# Mutating a nanobody against a Regulator of ribonuclease activity B domain-containing protein

Our target was a Regulator of ribonuclease activity B domain-containing protein from Pseudomonadota: MTPTTHDYDAQRQETFDTFGEADVDLPERAVVDFLFFVEEADANWQAFEAELHTRGFETRREDEGDTLAASIGPILITAEEIWAQERVATEIALRHDFYPDGWELDVEVDDDADGED

Our starting nanobody, numbered sequentially along its chain, was this: EVQLVESGGGLVKPGGSLRLSCAASGFTVSDRYMAWFRQAPGKEREFVSAIRRSGKTKYVDSVKGRFTISRDNAKNSLYLQMNSLRAEDTAVYYCAAALIPASFLGLYPYWGQGTLVTVSS

Modelled complex:
């Protein structure tokens, strides 16, 4: 698979479809984690992370060993803002043989804590 | 049209095992982020495990090494194998589906009814 065969239009549509689902209560701003996985044992994680860092992403390797999270934010949680960052991270990922696996809001609900504390 | 139906809950002794199932209809399980949540009495619903469209998995720390999430695309079903069960695992377990992965409950438009797991001597 090469970067020229990746279907950016389909990826964009999945992100926009998330915002088309009814009754989703989203935060106005949040840190977004863009997820990438690797299939090859010899992938150069360090090179991928370094290029992401130059574009303002923070990186985290998940404990299961095959997924890298590229985090950015807080940004506005809109389809356009998320897609803009998702595309940047995906272009970098595909050059390093990492593949997109969507994005994630791992944010605790701010108002779910009782107001006592 | 969309349904998630959990089964496999029950009473089990500490150290025992259970396998939860979630039958999906109205969508294909491999097209969505599929997750298990649980809710213990008097507590909020909490994330347990998820399987991404790629097949990569995620677990809350307290269940790592004991629980295994899987799916069977031919049966359109999600599973949670629970081994080495502890009293703290007592909860109603819920199957959920979303387009994006999150621990944030508001992002899951589809939920099952829940299946009760009781771990007790």
């Amino acid at each position: 698979m090469t970067p020229t065969t990746h279907d950016y239009d389909a990826q964009r549509q999945e992100t926009f479809d998330t915002f088309g689902e009814a009754d989703v209560d989203l935060p106005e701003r949040a840190v977004v984690d863009f997820l990438f996985f690797v299939e090859e044992a010899d992938a150069n994680w360090q090179a991928f992370e370094a290029e992401l860092h130059t574009r303002g992403f923070e990186t985290r390797r998940e404990d299961e060993g095959d997924t890298l999270a590229a985090s950015i934010g807080p940004i506005l949680i809109t389809a356009e803002e998320i897609w803009a960052q998702e595309r940047v991270a995906t272009e970098i990922a595909l050059r390093h043989d990492f593949y997109p696996d969507g994005w994630e809001l791992d944010v605790e609900v701010d108002d779910d804590a009782d107001g006592e504390d | 049209e969309v349904q998630l139906v959990e089964s496999g809950g029950g009473l089990v002794k500490p150290g025992g095992s259970l396998r939860l199932s979630c039958a999906a209809s109205g969508f294909t399980v491999s097209d969505r982020y599929m997750a298990w949540f649980r809710q213990a009495p008097g507590k909020e619903r909490e994330f347990v495990s998820a399987i991404r469209r790629s097949g990569k998995t995620k677990y809350v720390d307290s269940v790592k090494g004991r629980f295994t999430i899987s799916r069977d695309n031919a049966k359109n079903s999600l599973y949670l194998q629970m081994n080495s069960l502890r009293a703290e695992d007592t909860a109603v377990y819920y199957c959920a589906a979303a387009l994006i992965p999150a621990s944030f409950l508001g992002l899951y438009p589809y939920w099952g009814q829940g299946t009760l797991v009781t771990v007790s001597s």

Every structure and change in binding described here was predicted by computation, and none was observed in an experiment.

## Round 1

We began in CDR2 with Ser54Leu. The serine lay against the target's Phe37 and hydrogen-bonded to its Asp101.

The variant came out behind in the prediction, so the starting sequence remained our working design. No reliable pose emerged, but leucine cannot make a side-chain hydrogen bond, and its bulk may have fitted poorly beside the aspartate.

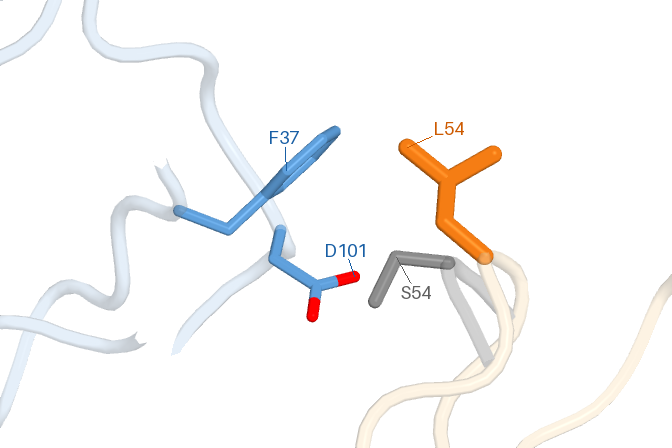
Ser54Leu laid onto the earlier pose near target Phe37 and Asp101, with the old side chain gray, the new one orange and target residues blue. Only one of the repeated predictions is pictured each time, with dashes for its possible hydrogen bonds; the text follows the consensus of the predictions, so the two can differ.

## Round 2

Next came Arg53Asn/Ser54Arg/Phe104Met. Arg53 formed a salt bridge with target Glu14, Ser54 met target Phe37 and Asp101, and Phe104, in CDR3, rested on target Val109.

The predicted effect was negative, and we kept none of them. The variant could not be placed with confidence. Removing the charge facing Glu14 or crowding position 54 could have hurt, though we could not separate the mutations.

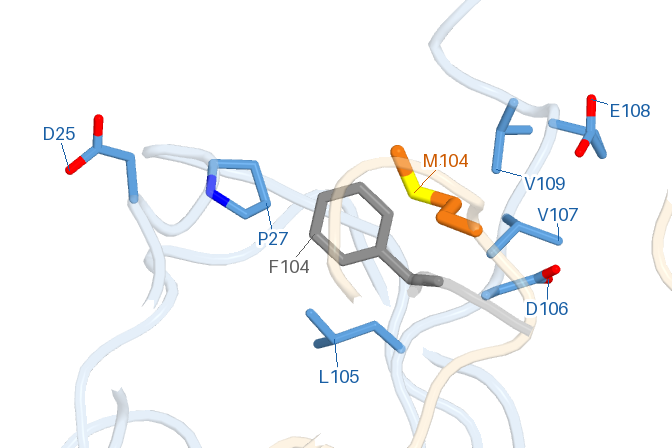
Phe104Met, with target Asp25, Pro27 and the stretch from Leu105 to Val109.

## Round 3

In Thr57Ala/Phe104Tyr/Leu105Asp, the CDR2 threonine had only grazed target Glu64, the phenylalanine had leaned on target Val109, and the binder's Leu105 had no consistent partner.

Predicted binding was essentially unchanged, and the working design stood. Tyr104 lay against target Val107, Ala57 and Asp105 made no lasting contact, and Ser54 lost its packing on target Phe37. One aromatic ring may simply have stood in for another.

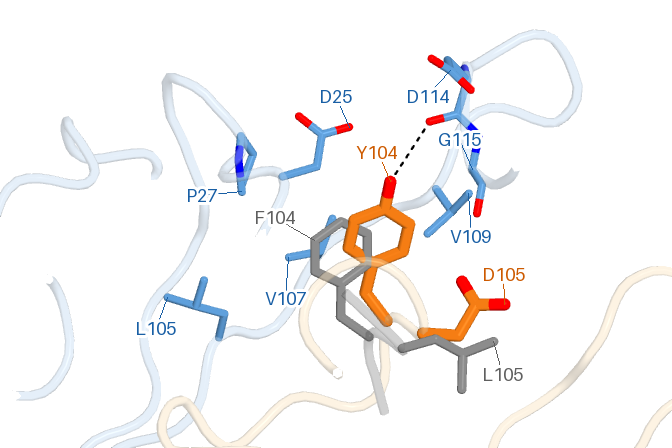
Phe104Tyr/Leu105Asp, with target residues including Leu105, Val107 and Val109.

## Round 4

Pro101Gly changed a CDR3 proline that sat against Trp103 and Glu104, on a strand of the target.

This was a predicted gain, and Gly101 entered the working design. Glycine only brushed those residues, while the binder's Pro109 gained packing against target Glu21. Why might a smaller residue help? Proline restricts the backbone, so glycine plausibly let the loop settle more comfortably along the strand.

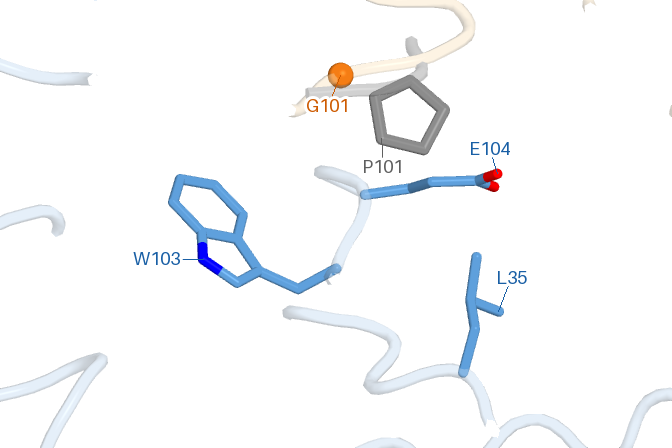
Pro101Gly beside target Leu35, Trp103 and Glu104.

## Round 5

Then came Arg52His/Ser103Leu/Pro109Tyr. Arg52, in CDR2, packed against target Leu35 and Asp101 and formed salt bridges with target Glu62 and Glu104. Ser103 skimmed target Leu105 and Val107, and Pro109 rested on target Glu21.

The variant was predicted to bind far more weakly and was dropped. It gave no dependable pose. Histidine is shorter than arginine and mostly neutral, making the loss of those salt bridges a likely cause, although the bulkier CDR3 residues could also have contributed.

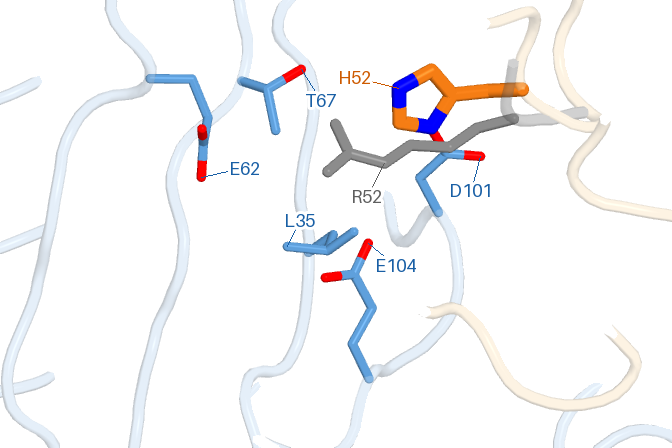
Arg52His among target Leu35, Glu62, Thr67, Asp101 and Glu104.

## Round 6

Leu99Lys/Ala102Gly stayed within CDR3. Leu99 lay against Asp17, Thr18 and Glu21 along a target helix, while Ala102 had no stable contact.

The result was a large predicted loss, and we discarded the pair. Without a trustworthy pose, the contacts offered no explanation. Lysine looked chemically reasonable beside acidic residues; perhaps another glycine next to Gly101 left the loop too flexible.

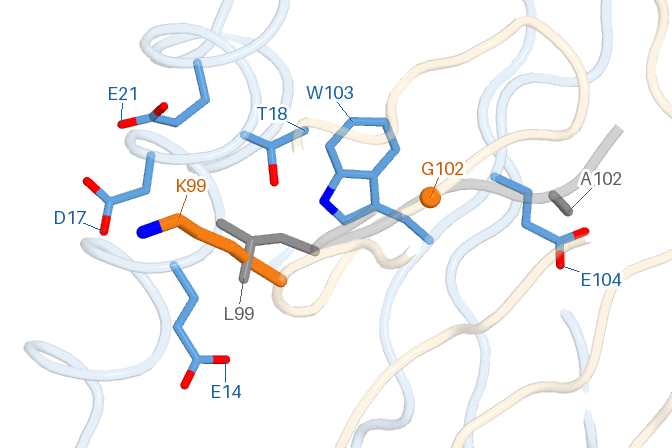
Leu99Lys/Ala102Gly, with target residues including Asp17, Thr18, Glu21 and Trp103.

## Round 7

Arg32Lys/Leu99Asn involved the same helix. Arg32, in CDR1, formed a salt bridge with target Glu21, and Leu99 covered target Asp17, Thr18 and Glu21.

This pair came out far behind in the prediction and was set aside. Lys32 held no steady contact, Asn99 only grazed target Glu14, and Pro109 lost its packing on Glu21. Together, the mutations seem to have loosened the hold on the helix.

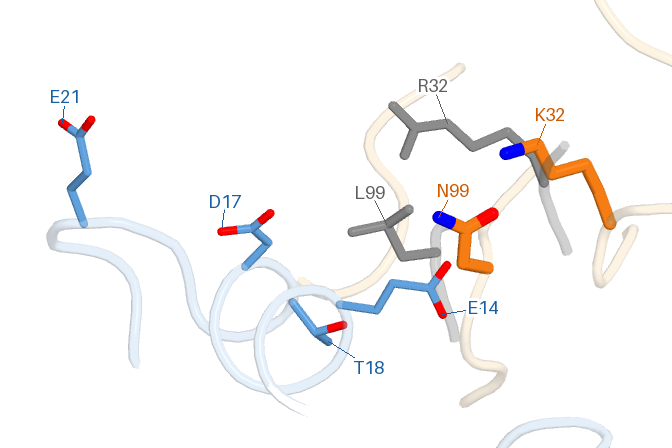
Arg32Lys/Leu99Asn near target Glu14, Asp17, Thr18 and Glu21.

## Round 8

Leu99Lys/Phe104Asp/Gly106Glu put charges into CDR3. Leu99 still sat on target Asp17, Thr18 and Glu21, while Phe104 and Gly106 lightly touched target Asp25 and Asp23, respectively.

The variant was predicted to bind more tightly, and all three mutations joined the working design. Lys99 packed against target Thr18 and Glu21 and formed a salt bridge with the latter. Asp104 met target Val107, and Glu106 brushed target Val24.

The pose also shifted. Ile100 gained packing on target Leu26, while Thr57 and Tyr110 gained hydrogen bonds to target Glu64 and Asp23, respectively. In exchange, Tyr33 lost its hydrogen bond to target Glu104, Arg52 its packing on target Asp101, and Ser54 its packing on target Phe37. Lysine plausibly suited the acidic helix, but remember that it also featured in the predicted loss of round 6. The credit belonged to the combination.

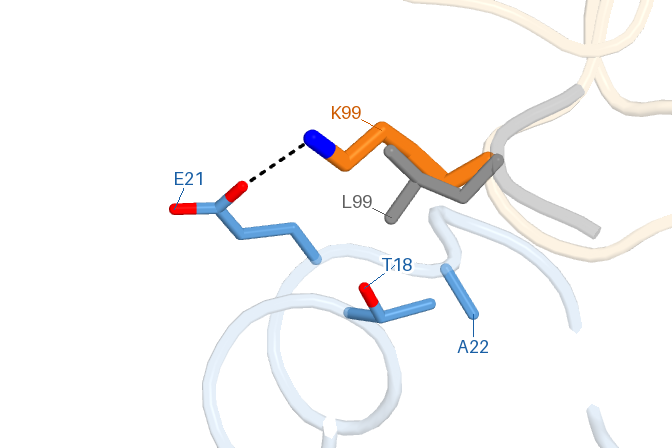
Leu99Lys near target Thr18, Glu21 and Ala22, with the old binder laid onto the new pose.

## Round 9

Leu107Arg replaced a CDR3 leucine that nestled against the target's Leu105.

The predicted effect was negative, so leucine stayed. Arginine lay against target Pro27 instead, and the binder's Asp61 was no longer close to the like-charged target Asp63. Any relief from that repulsion apparently did not make up for giving up a hydrophobic contact.

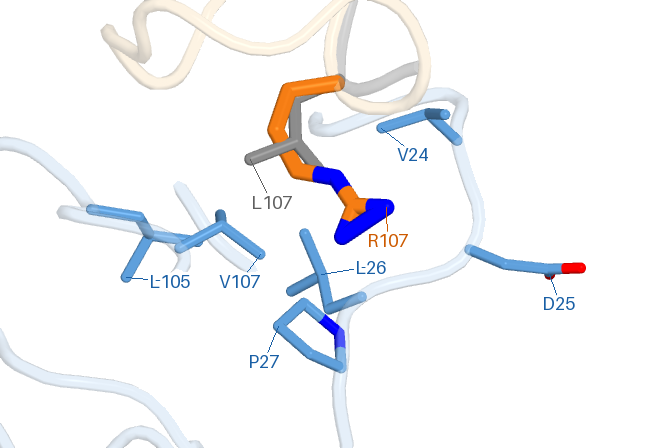
Leu107Arg, with target residues including Val24, Pro27 and Leu105.

## Round 10

With Arg53Ala/Tyr110Pro, we changed the arginine paired with target Glu14 and the CDR3 tyrosine that packed against and hydrogen-bonded to target Asp23.

A large predicted loss followed, and neither mutation was kept. The pose was uncertain, but alanine cannot form a salt bridge, and proline might have both removed the tyrosine's contacts and distorted the loop.

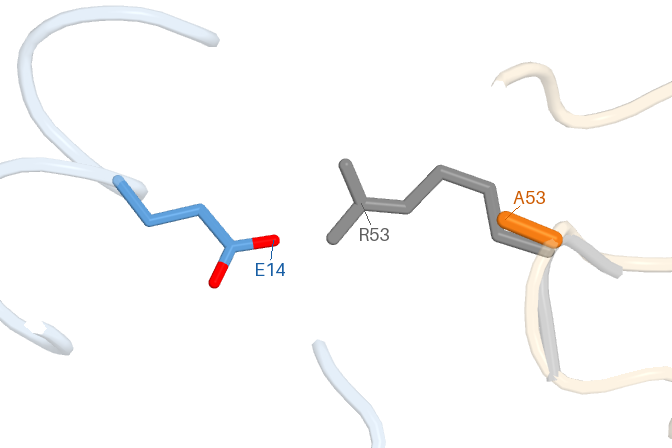
Arg53Ala laid onto the earlier pose beside target Glu14.

## Round 11

Gly101Pro/Glu106Gly restored two starting residues. By now, Gly101 made a backbone-to-backbone hydrogen bond with target Leu105, while Glu106 barely reached target Val24.

The variant came out far behind in the prediction, leaving the working design as it was. Notice that proline kept the backbone bond and even packed on target Glu104, though the binder's Tyr33 lost its own packing there. Loop strain was a possible cause, consistent with round 4, but the change at 106 could have mattered too.

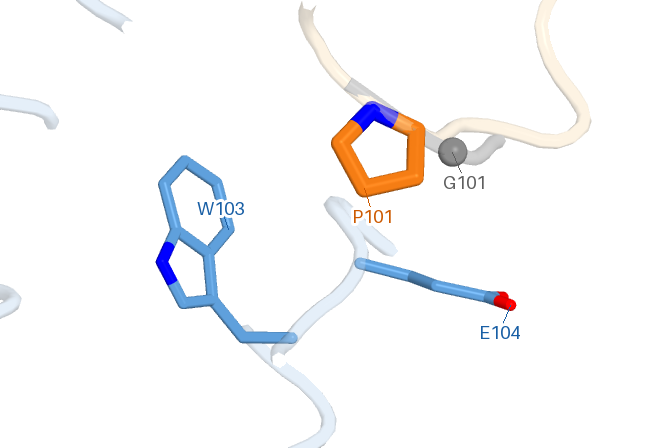
Gly101Pro beside target Trp103 and Glu104.

## Round 12

Next was Thr57Ala/Lys99Leu/Gly101Pro. Thr57 hydrogen-bonded to target Glu64, Lys99 lay on target Thr18 and paired with target Glu21, and Gly101 bonded to the backbone of target Leu105.

The predicted effect was strongly negative, and we moved on without them. Ala57 scarcely touched Glu64, and Leu99 packed on Glu21 without a salt bridge. Pro101 again kept the backbone bond and met target Glu104. Lost polar contacts and a stiffer loop may have acted together.

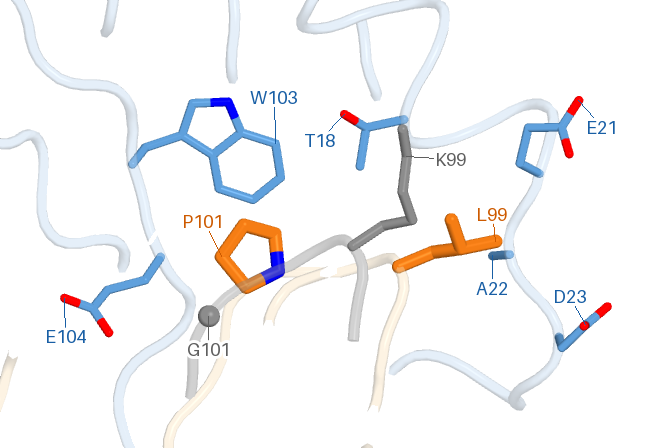
Lys99Leu/Gly101Pro, with target residues including Thr18, Glu21, Trp103 and Glu104.

## Round 13

Ser103Gly/Glu106Asp shortened two CDR3 residues that made only glancing contact, Ser103 with target Leu105 and Glu106 with target Val24.

This variant was predicted to bind more weakly and was not retained. Gly103 had no persistent contact, and Asp106 still grazed Val24. Such small differences did not explain the result; the loop's own shape or flexibility may have changed.

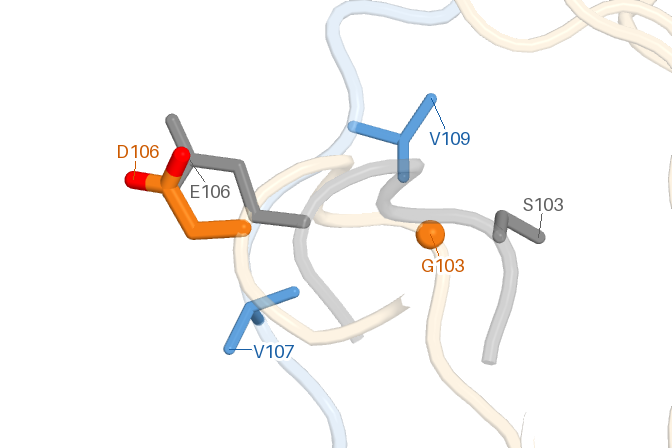
Ser103Gly/Glu106Asp, with target Val107 and Val109.

## Round 14

Lys56Thr took us back to CDR2, where the lysine lay against target Asp66 and formed a salt bridge with it.

The two designs came out about level in the prediction, and we kept lysine. Threonine hydrogen-bonded to target Asp101, and Tyr33 regained its hydrogen bond to target Glu104. Meanwhile, Thr57 lost its bond to target Glu64, and the binder's Lys58 came near the like-charged target Arg60. These changes probably offset one another.

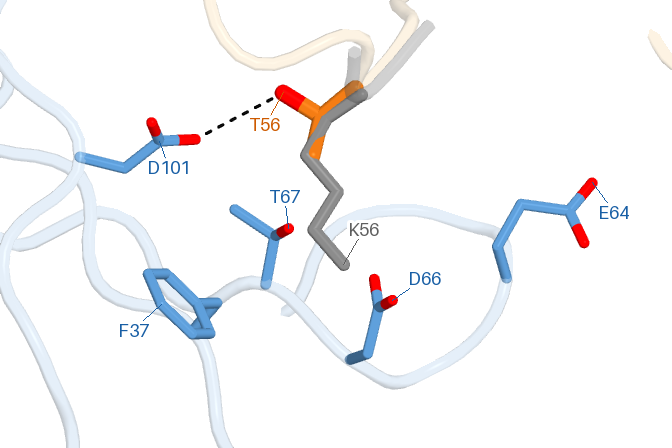
Lys56Thr among target Phe37, Glu64, Asp66, Thr67 and Asp101.

## Round 15

In Lys99Leu/Gly101Phe/Leu107Val, the lysine had engaged target Thr18 and Glu21. The other two had met target Leu105, glycine through its backbone and leucine through packing.

The predicted loss was large, and the working design stayed in place. No convincing pose was found. A missing salt bridge, a bulky ring against the strand and the shorter reach of valine were all plausible contributors.

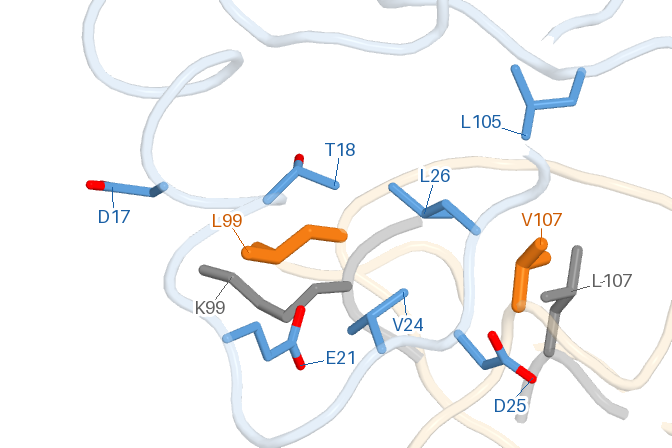
Lys99Leu/Leu107Val, with target residues including Thr18, Glu21, Val24 and Leu105.

## Round 16

Lys56Arg/Tyr108Phe changed the lysine paired with target Asp66 and a CDR3 tyrosine with no regular target contact.

The pair came out ahead in the prediction and was carried forward. Arg56 kept the salt bridge and added packing against target Phe37, although Thr57 lost its hydrogen bond to target Glu64. Phe108 had no steady partner either. Arginine's broad, flat charged group may suit a site that is both acidic and aromatic, but neither mutation was tested alone.

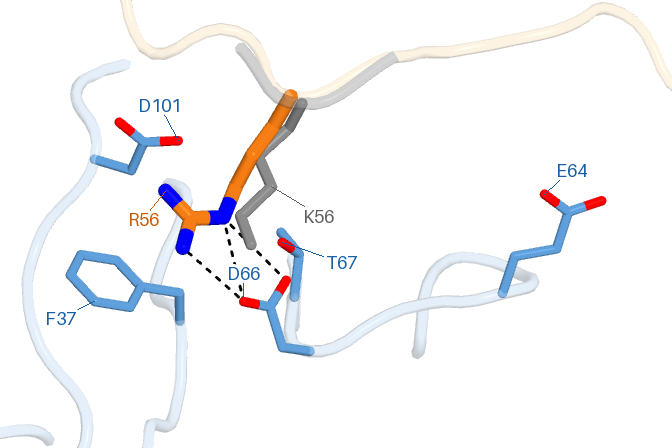
Lys56Arg among target Phe37, Glu64, Asp66, Thr67 and Asp101.

## What this target wants from a binder

The best design carried Lys56Arg/Leu99Lys/Pro101Gly/Phe104Asp/Gly106Glu/Tyr108Phe. It was predicted to bind far more tightly than the start, with a confidently modelled interface.

Here was its sequence: EVQLVESGGGLVKPGGSLRLSCAASGFTVSDRYMAWFRQAPGKEREFVSAIRRSGRTKYVDSVKGRFTISRDNAKNSLYLQMNSLRAEDTAVYYCAAAKIGASDLELFPYWGQGTLVTVSS

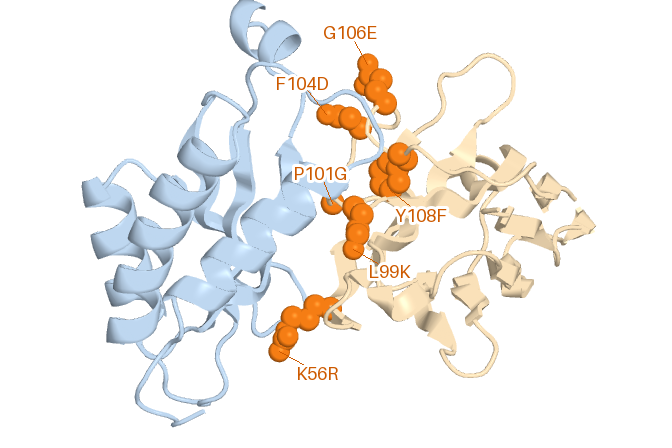
The whole final complex, with the target pale blue, the binder pale orange and side chains that differ from the start as orange spheres.

So what did the predictions favor? First, positive side chains facing the target's acids. The binder's Arg52 paired with target Glu62 and Glu104, Arg53 with Glu14, Arg56 with Asp66, Lys58 with Glu104, Lys64 with Asp63, and Lys99 with Glu21. Position 56 also tolerated threonine, while position 54 did best with a small hydrogen-bonding serine beside target Asp101.

Second, they favored a CDR3 with glycine at 101, along the target strand, and hydrophobic side chains nearby. Ile100, never mutated, lay among target Thr18, Ala22, Leu26, Trp103 and Leu105, and Leu107 covered target Leu105 and Val107. Further along, Pro109 and Tyr110 met the target loop around Asp23.

Finally, the predictions argued against leucine at binder position 54, proline at 101 and arginine at 107, each compared in isolation. They also favored keeping Arg52, Arg53, Lys99, Glu106 and Tyr110, though that evidence came only from mutations made in combination.